# Side-chain swaps in a minibinder for a MerR family regulator

The target was a MerR family transcriptional regulator from Thermodesulfobacteriota, or possibly one domain of it.

Target sequence: MKKNEAIFSIGVAAKILEVHPRTLRIYEKEGLIRPVRRGSRRYYSMDNIQWINCLRKMIHEKGLNLAGVKELLKYAPCWSIVGCPPEVRNRCTAYLSVVRKDETEQ

Starting binder sequence: PSAAERTLREAREVLPDIRELYLPQGLYESLRMYMTVVRVVVRELLKDPNNPDAIEAWEGFKRLVHGQAREWRRRQ

The two are predicted to dock like this:
């Protein structure tokens, strides 16, 4: 599965997501995201941006705290927790990497 | 022309290929994300035309959009 290039510094990524950079550092500390590091700086891909949007939906729309999100992800994929409809899910890198990997292993 | 003006001009040139930037939430979310990236980059370049983070983000975003459009055409 191809990875999106990590092109957004933490400051730019935070502005795109409309969050404080501290929020992104908290998500990294909790193991929910792993940005690419180049030297001492963190860089985010478009896939990272999309994943963070999904995390924030779980927290703010589904009423989960970070501990709850981490626990549910051990047992269910993100699209099951968020409730992504098929037309959204079928274009999602997280979902497609699982489905396409299964197809390739036949 | 300023860095911000050049970025706006380039944004118009990549706009036709935005449908190839397939975000899971569909076309409206892809357009919203495109507009957000452009707005953030332009705003940062108005503050500091040499902001290396804004420059890298814009150049990388153009590569992303162009690469996805090329991939789409190849798979036709």
């Amino acid at each position: 599965m191809k990875k999106n290039e990590a092109i957004f510094s933490i400051g730019v990524a935070a502005k795109i997501l409309e969050v404080h950079p501290r929020t992104l550092r908290i998500y990294e500390k909790e193991g929910l995201i792993r940005p690419v590091r180049r030297g001492s700086r963190r860089y985010y891909s478009m896939d990272n941006i999309q994943w963070i949007n999904c995390l924030r939906k779980m927290i703010h729309e589904k009423g989960l705290n970070l501990a709850g999100v981490k626990e549910l992800l051990k047992y269910a994929p993100c699209w099951s927790i968020v409730g992504c409809p098929p037309e959204v899910r079928n274009r999602c890198t997280a979902y497609l990497s699982v489905v396409r990997k299964d197809e390739t292993e036949q | 022309p300023s860095a911000a003006e050049r970025t706006l001009r380039e944004a118009r040139e990549v706009l036709p290929d935005i449908r190839e930037l397939y975000l899971p939430q569909g076309l409206y979310e892809s357009l919203r994300m495109y507009m957000t990236v452009v707005r953030v980059v332009v705003r940062e370049l108005l503050k500091d035309p040499n902001n290396p983070d804004a420059i890298e983000a814009w150049e990388g975003f153009k590569r992303l959009v162009h690469g996805q459009a090329r991939e789409w055409r190849r798979r036709q």

All structures and effects on binding described here were computed, not measured, and may be mistaken.

## 1. D53I

The swap D53I, in helix 3 of the starting binder, had a strongly negative predicted effect. In this parent, the aspartate lay against target S9, hydrogen-bonded to it and formed a salt bridge with target R41. Isoleucine can make neither polar interaction, and it branches close to the backbone. The variant could not be placed reliably on the target, leaving it unclear which difference mattered.

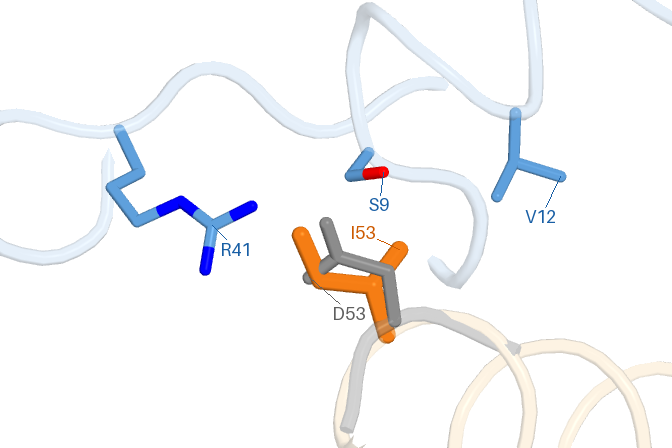
D53I laid onto the parent's pose near target S9, V12 and R41, with the old side chain gray, the new one orange and target residues blue. The close-ups each come from a single predicted structure, whose polar contacts are dashed; the description keeps to bonds found in a majority of the models.

## 2. P24S and A57L

With P24S in helix 1 and A57L in helix 3, the modelled interface deteriorated sharply. Binder P24 had no consistent partner, whereas A57 rested against target F8. No dependable binding arrangement emerged. Leucine may have been too large for the space beside that aromatic ring, although the paired swaps prevented a firm assignment.

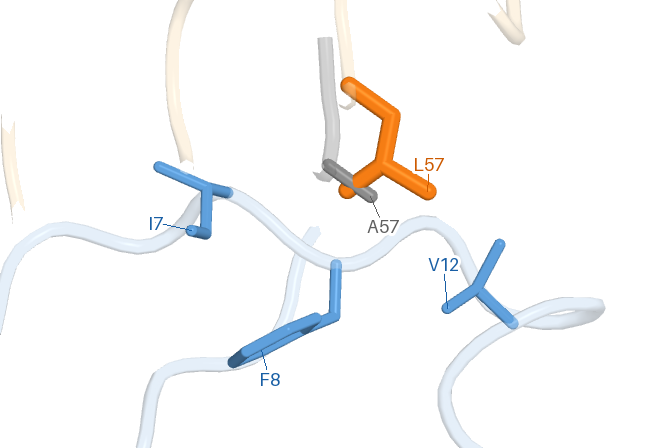
A57L beside target I7, F8 and V12.

## 3. V37M and F61D

Combining V37M in helix 2 with F61D in helix 3 was computed to be highly unfavorable. In the parent, V37 touched target F8 and F61 touched target M46. The variant's placement was uncertain. A longer side chain at 37 or a charge at 61 could each have disturbed this hydrophobic patch.

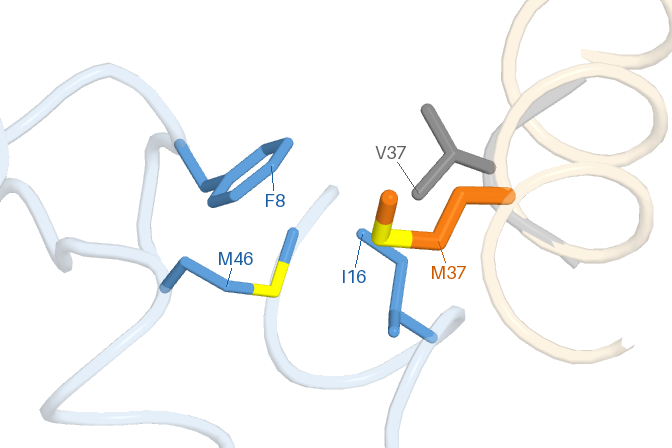
V37M overlaid on the parent's pose, with target F8, I16 and M46.

## 4. E56N and L64F

The helix 3 swaps E56N and L64F had a roughly neutral predicted effect, and the parent was retained. Binder position 56 traded its salt bridge with target R38 for a hydrogen bond to the backbone of target I7. F64 lay against target M46, as leucine had. Elsewhere, binder L27, E29 and M33 picked up target R91, K57 and Q50, respectively, without a net benefit.

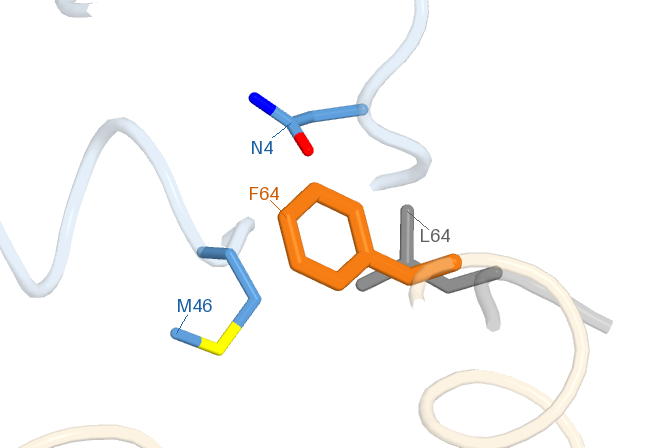
L64F with target N4 and M46.

## 5. E44D and F61R

For E44D in helix 2 together with F61R, the predicted effect was strongly negative. Binder E44 had leaned on target K15 and paired with its charge, which the shorter aspartate might struggle to reach. Arginine put a charge where F61 had met target M46. No reliable complex was obtained, as in design 3. That cast suspicion on charge at binder position 61, though neither design isolated it.

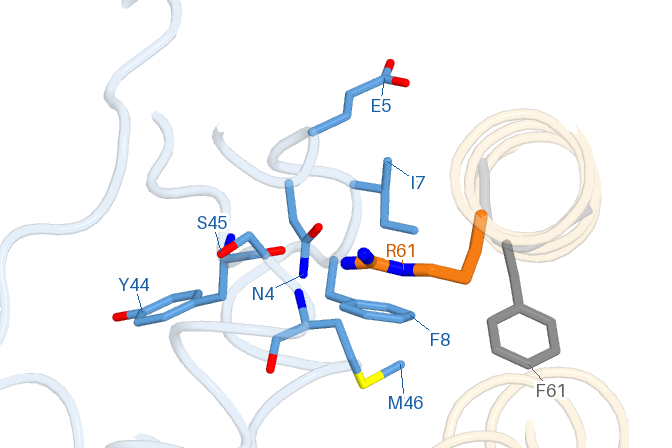
F61R superimposed on the parent's pose among target N4, E5, I7, F8, Y44, S45 and M46.

## 6. V40F

The modelled interface deteriorated greatly with V40F alone. This helix 2 valine had nestled against target K15 and I16, and the variant found no convincing position on the target. A rigid aromatic ring probably needed more room than the facing helices allowed.

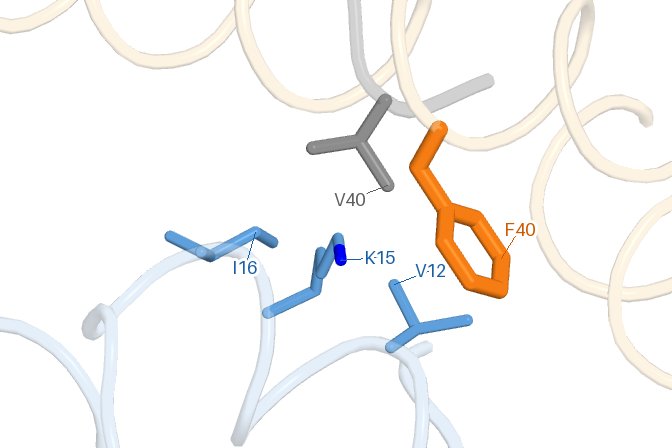
V40F facing target V12, K15 and I16.

## 7. T36W and G60Y

T36W in helix 2 and G60Y in helix 3 were together computed to be very unfavorable. Binder T36 had contacted target I16, while G60 only grazed target I7. Both swaps added considerable bulk, so either might have held the proteins apart, but the complex was too uncertain to show this.

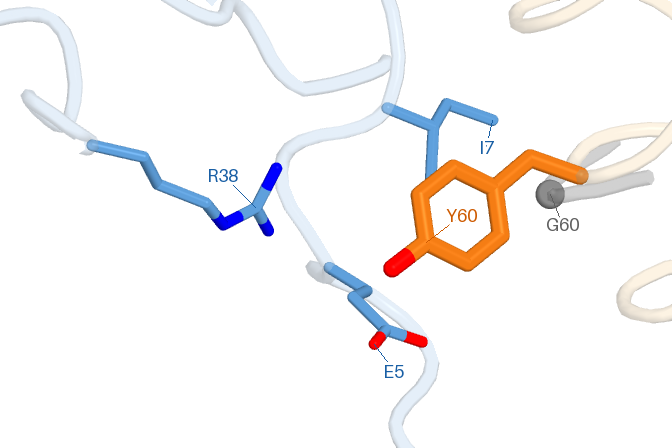
G60Y near target E5, I7 and R38.

## 8. A57V

A57V had a negative predicted effect. Valine kept the alanine's contact with target F8 and also reached target V12, while binder F61 gained target I7. However, binder D53 lost its hydrogen bond and packing with target S9, and binder E56 lost its salt bridge with target R38. The added bulk seems to have shifted helix 3 at the expense of nearby interactions.

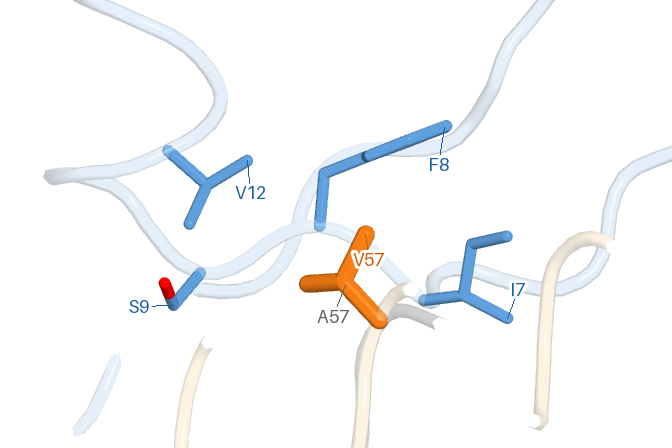
A57V alongside target I7, F8, S9 and V12.

## 9. A57W

With A57W, the modelled interface deteriorated severely. Alanine's small methyl group had fitted against target F8, but the tryptophan variant had no trustworthy placement. Read alongside the valine and leucine designs, this suggested a tight size limit at binder position 57. The starting sequence remained the parent.

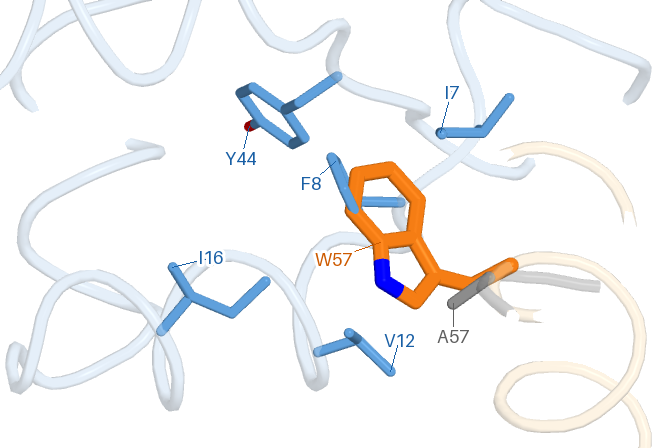
A57W laid onto the parent's pose, with target I7, F8, V12, I16 and Y44.

## 10. L21I and Q68M

L21I in helix 1 plus Q68M in helix 3 was computed to be favorable, and this design became the parent. Neither position touched the target consistently before or after. Instead, binder L27 gained packing against target V88 and R91, binder E29 gained a hydrogen bond to target N53, and binder M33 left target M46. The benefit may have been an indirect adjustment of the binder's helices, and it could not be credited to either swap alone.

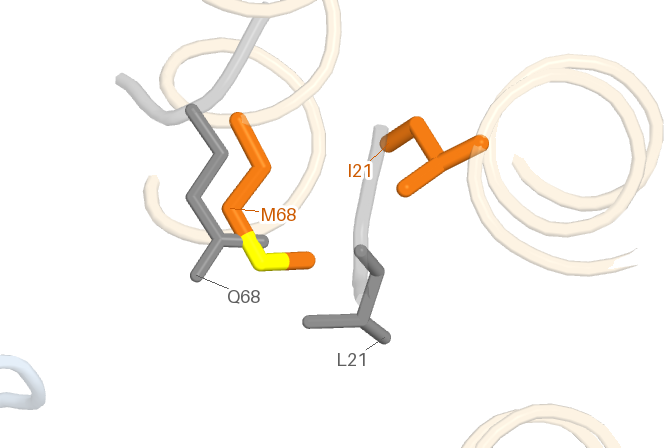
Q68M and L21I, with no target residue close enough to be drawn.

## 11. D53M

D53M left the modelled interface about as good as the new parent's and was not kept. Methionine gave up the hydrogen bond to target S9 and the salt bridge with target R41, but lay against both residues. Binder E56 gained packing and a hydrogen bond with target Y43, and binder L64 reached target K3. In this parent, position 53 evidently did not need a charge.

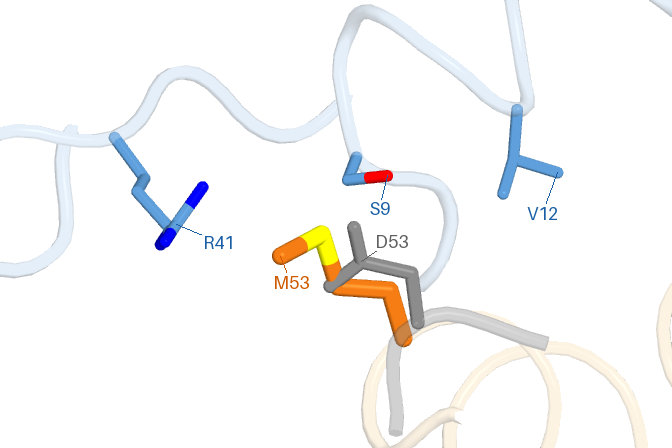
D53M next to target S9, V12 and R41.

## 12. D53E

The predicted effect of D53E was about neutral, so aspartate stayed. Though longer, glutamate preserved the same interactions with target S9 and R41. Binder E56 again engaged target Y43, while binder L27 lost target V88 and binder E44 lost its salt bridge with target K15. These changes may have offset one another.

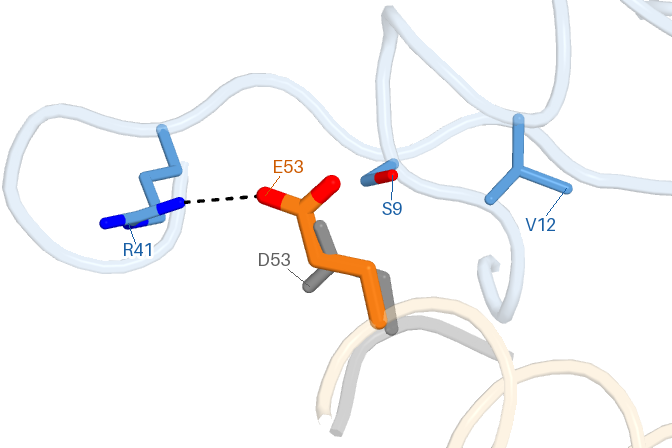
D53E with target S9, V12 and R41.

## 13. L27Y

L27Y, in the loop between the binder's first two helices, was computed to make little difference and was not adopted. Leucine had touched target V88 and R91, whereas tyrosine kept only R91. Binder Q25 lost a hydrogen bond to that arginine, and binder L64 gained target M1 and K3. The loop apparently had room for a ring but no particular use for one.

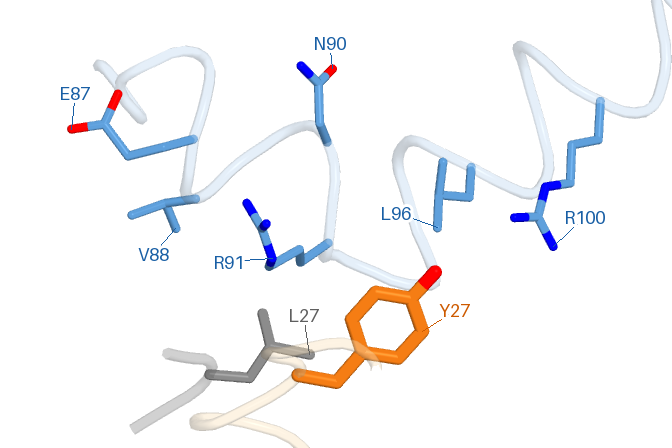
L27Y among target E87, V88, N90, R91, L96 and R100.

## 14. R32A and D53N

Pairing R32A in helix 2 with D53N had essentially no predicted effect, and the parent stood. Binder R32 had only brushed target N53, and alanine made no lasting contact. The new asparagine stayed against target S9 and hydrogen-bonded to target R41 in place of the salt bridge. Binder M33 gained target I49 and binder L64 gained target K2 and K3, while binder E29 lost its hydrogen bond to target N53.

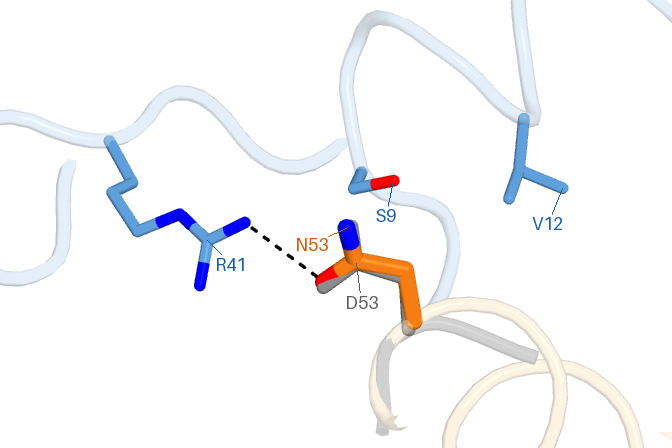
D53N beside target S9, V12 and R41.

## 15. L27D

The modelled interface improved with L27D, which joined L21I and Q68M in the parent. Leucine had rested on target V88 and R91, but aspartate merely skimmed V88. Binder M33 gained target I49, and binder L64 gained target K2 and K3. Those gains had also appeared in the neutral design 14, so the contacts did not fully explain the result. Aspartate may simply have suited a loop near the start of a helix, where it is often found.

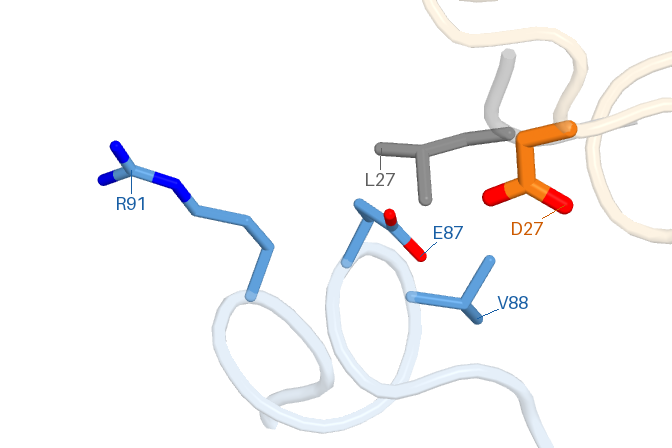
L27D near target E87, V88 and R91.

## 16. P16R and G67A

P16R in helix 1 and G67A in helix 3 were computed to be about neutral, and neither was carried forward. Binder position 16 had no regular target partner as either proline or arginine. The new alanine made only glancing contact with target M1, where glycine had made no steady contact. Both positions appeared peripheral.

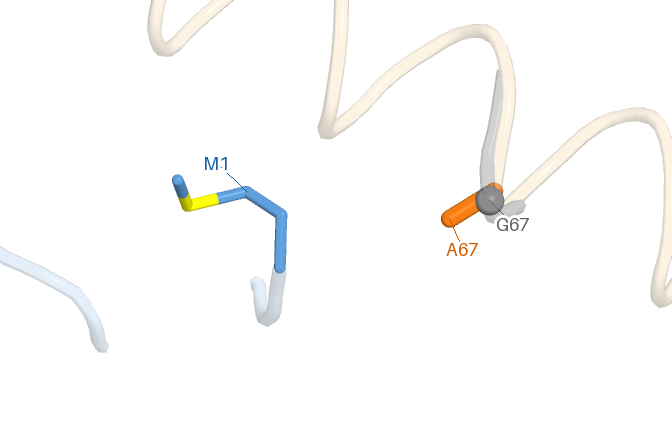
G67A with target M1.

## 17. E29Q and V40E

With the helix 2 swaps E29Q and V40E, the modelled interface held roughly level, leaving the parent in place. Binder E29 had hydrogen-bonded to target N53 and formed a salt bridge with target K57, whereas glutamine only hydrogen-bonded to K57. Binder E40 kept target I16, lost target K15 and sat near the like charge of target E18. Binder M33 gained target M46 and Q50, perhaps compensating. Flexible glutamate may have fitted where phenylalanine's ring had not.

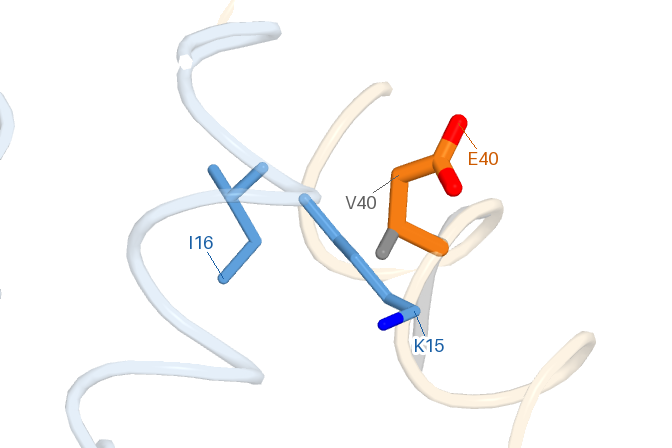
V40E facing target K15 and I16.

## 18. R32V and D53A

R32V with D53A had a near-neutral predicted effect and did not replace the parent. Valine lost the arginine's faint contact with target N53. Alanine gave up the aspartate's polar interactions and only grazed target S9 and V12. Binder M33 exchanged target N53 for target M46 and Q50. This tolerance suggested that design 1 had suffered from isoleucine's branched shape, or from its different parent, more than from the missing salt bridge alone.

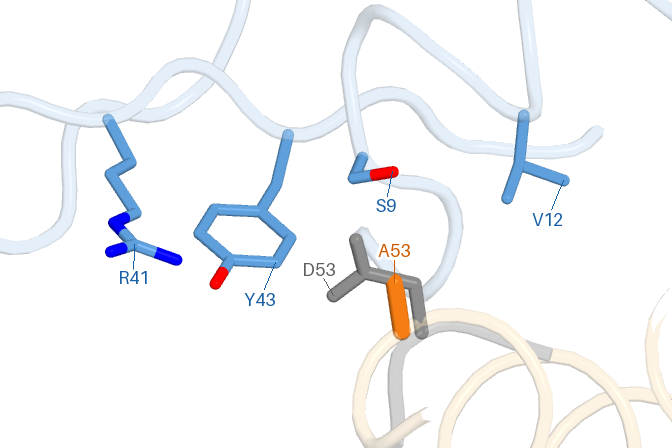
D53A among target S9, V12, R41 and Y43.

## The best design and what the predictions favor

Design 15 ranked highest. It carried L21I, Q68M and L27D, and was computed to be far more favorable than the start, with a confidently modelled interface.

Final binder sequence: PSAAERTLREAREVLPDIREIYLPQGDYESLRMYMTVVRVVVRELLKDPNNPDAIEAWEGFKRLVHGMAREWRRRQ

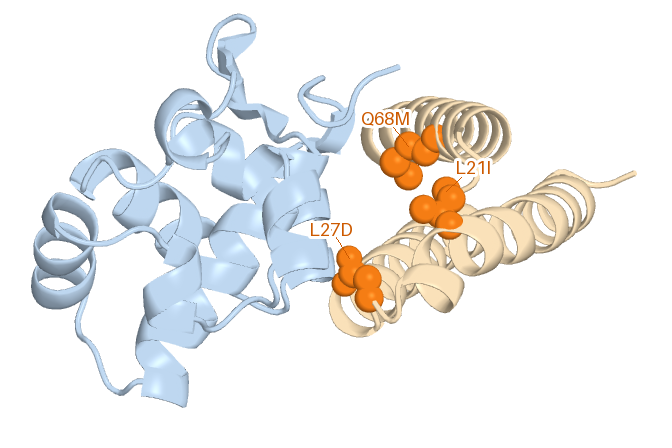
The whole final complex, with the target pale blue, the binder pale orange and side chains that differ from the start as orange spheres.

Binder helices 2 and 3 carried the interface. At its hydrophobic center, binder V37 met target F8, I16 and M46, binder A57 met F8, and binder Y34, F61 and L64 gathered around M46. Binder V40 lay against target K15 and I16, and binder M33 against target I49 and N53. Binder R63, L64 and M68 reached the target's N-terminal residues. Around this center, binder E29, E44, D53 and E56 formed salt bridges with target K57, K15, R41 and R38, respectively.

The predictions favor a closely fitted nonpolar center, with alanine at binder position 57 and no bulky ring at 40. Less certainly, because the evidence came from paired swaps, they favor keeping valine at 37, a hydrophobic residue rather than a charge at 61, and small residues at 36 and 60. Outside the center, they favor aspartate at 27 and the combination of I21 with M68.

Acidic side chains suit the target's basic rim, although the charges at binder positions 29, 53 and 56 were each dispensable in at least one design. The clearest things to avoid, by these predictions, are isoleucine at 53, phenylalanine at 40 and added bulk at 57.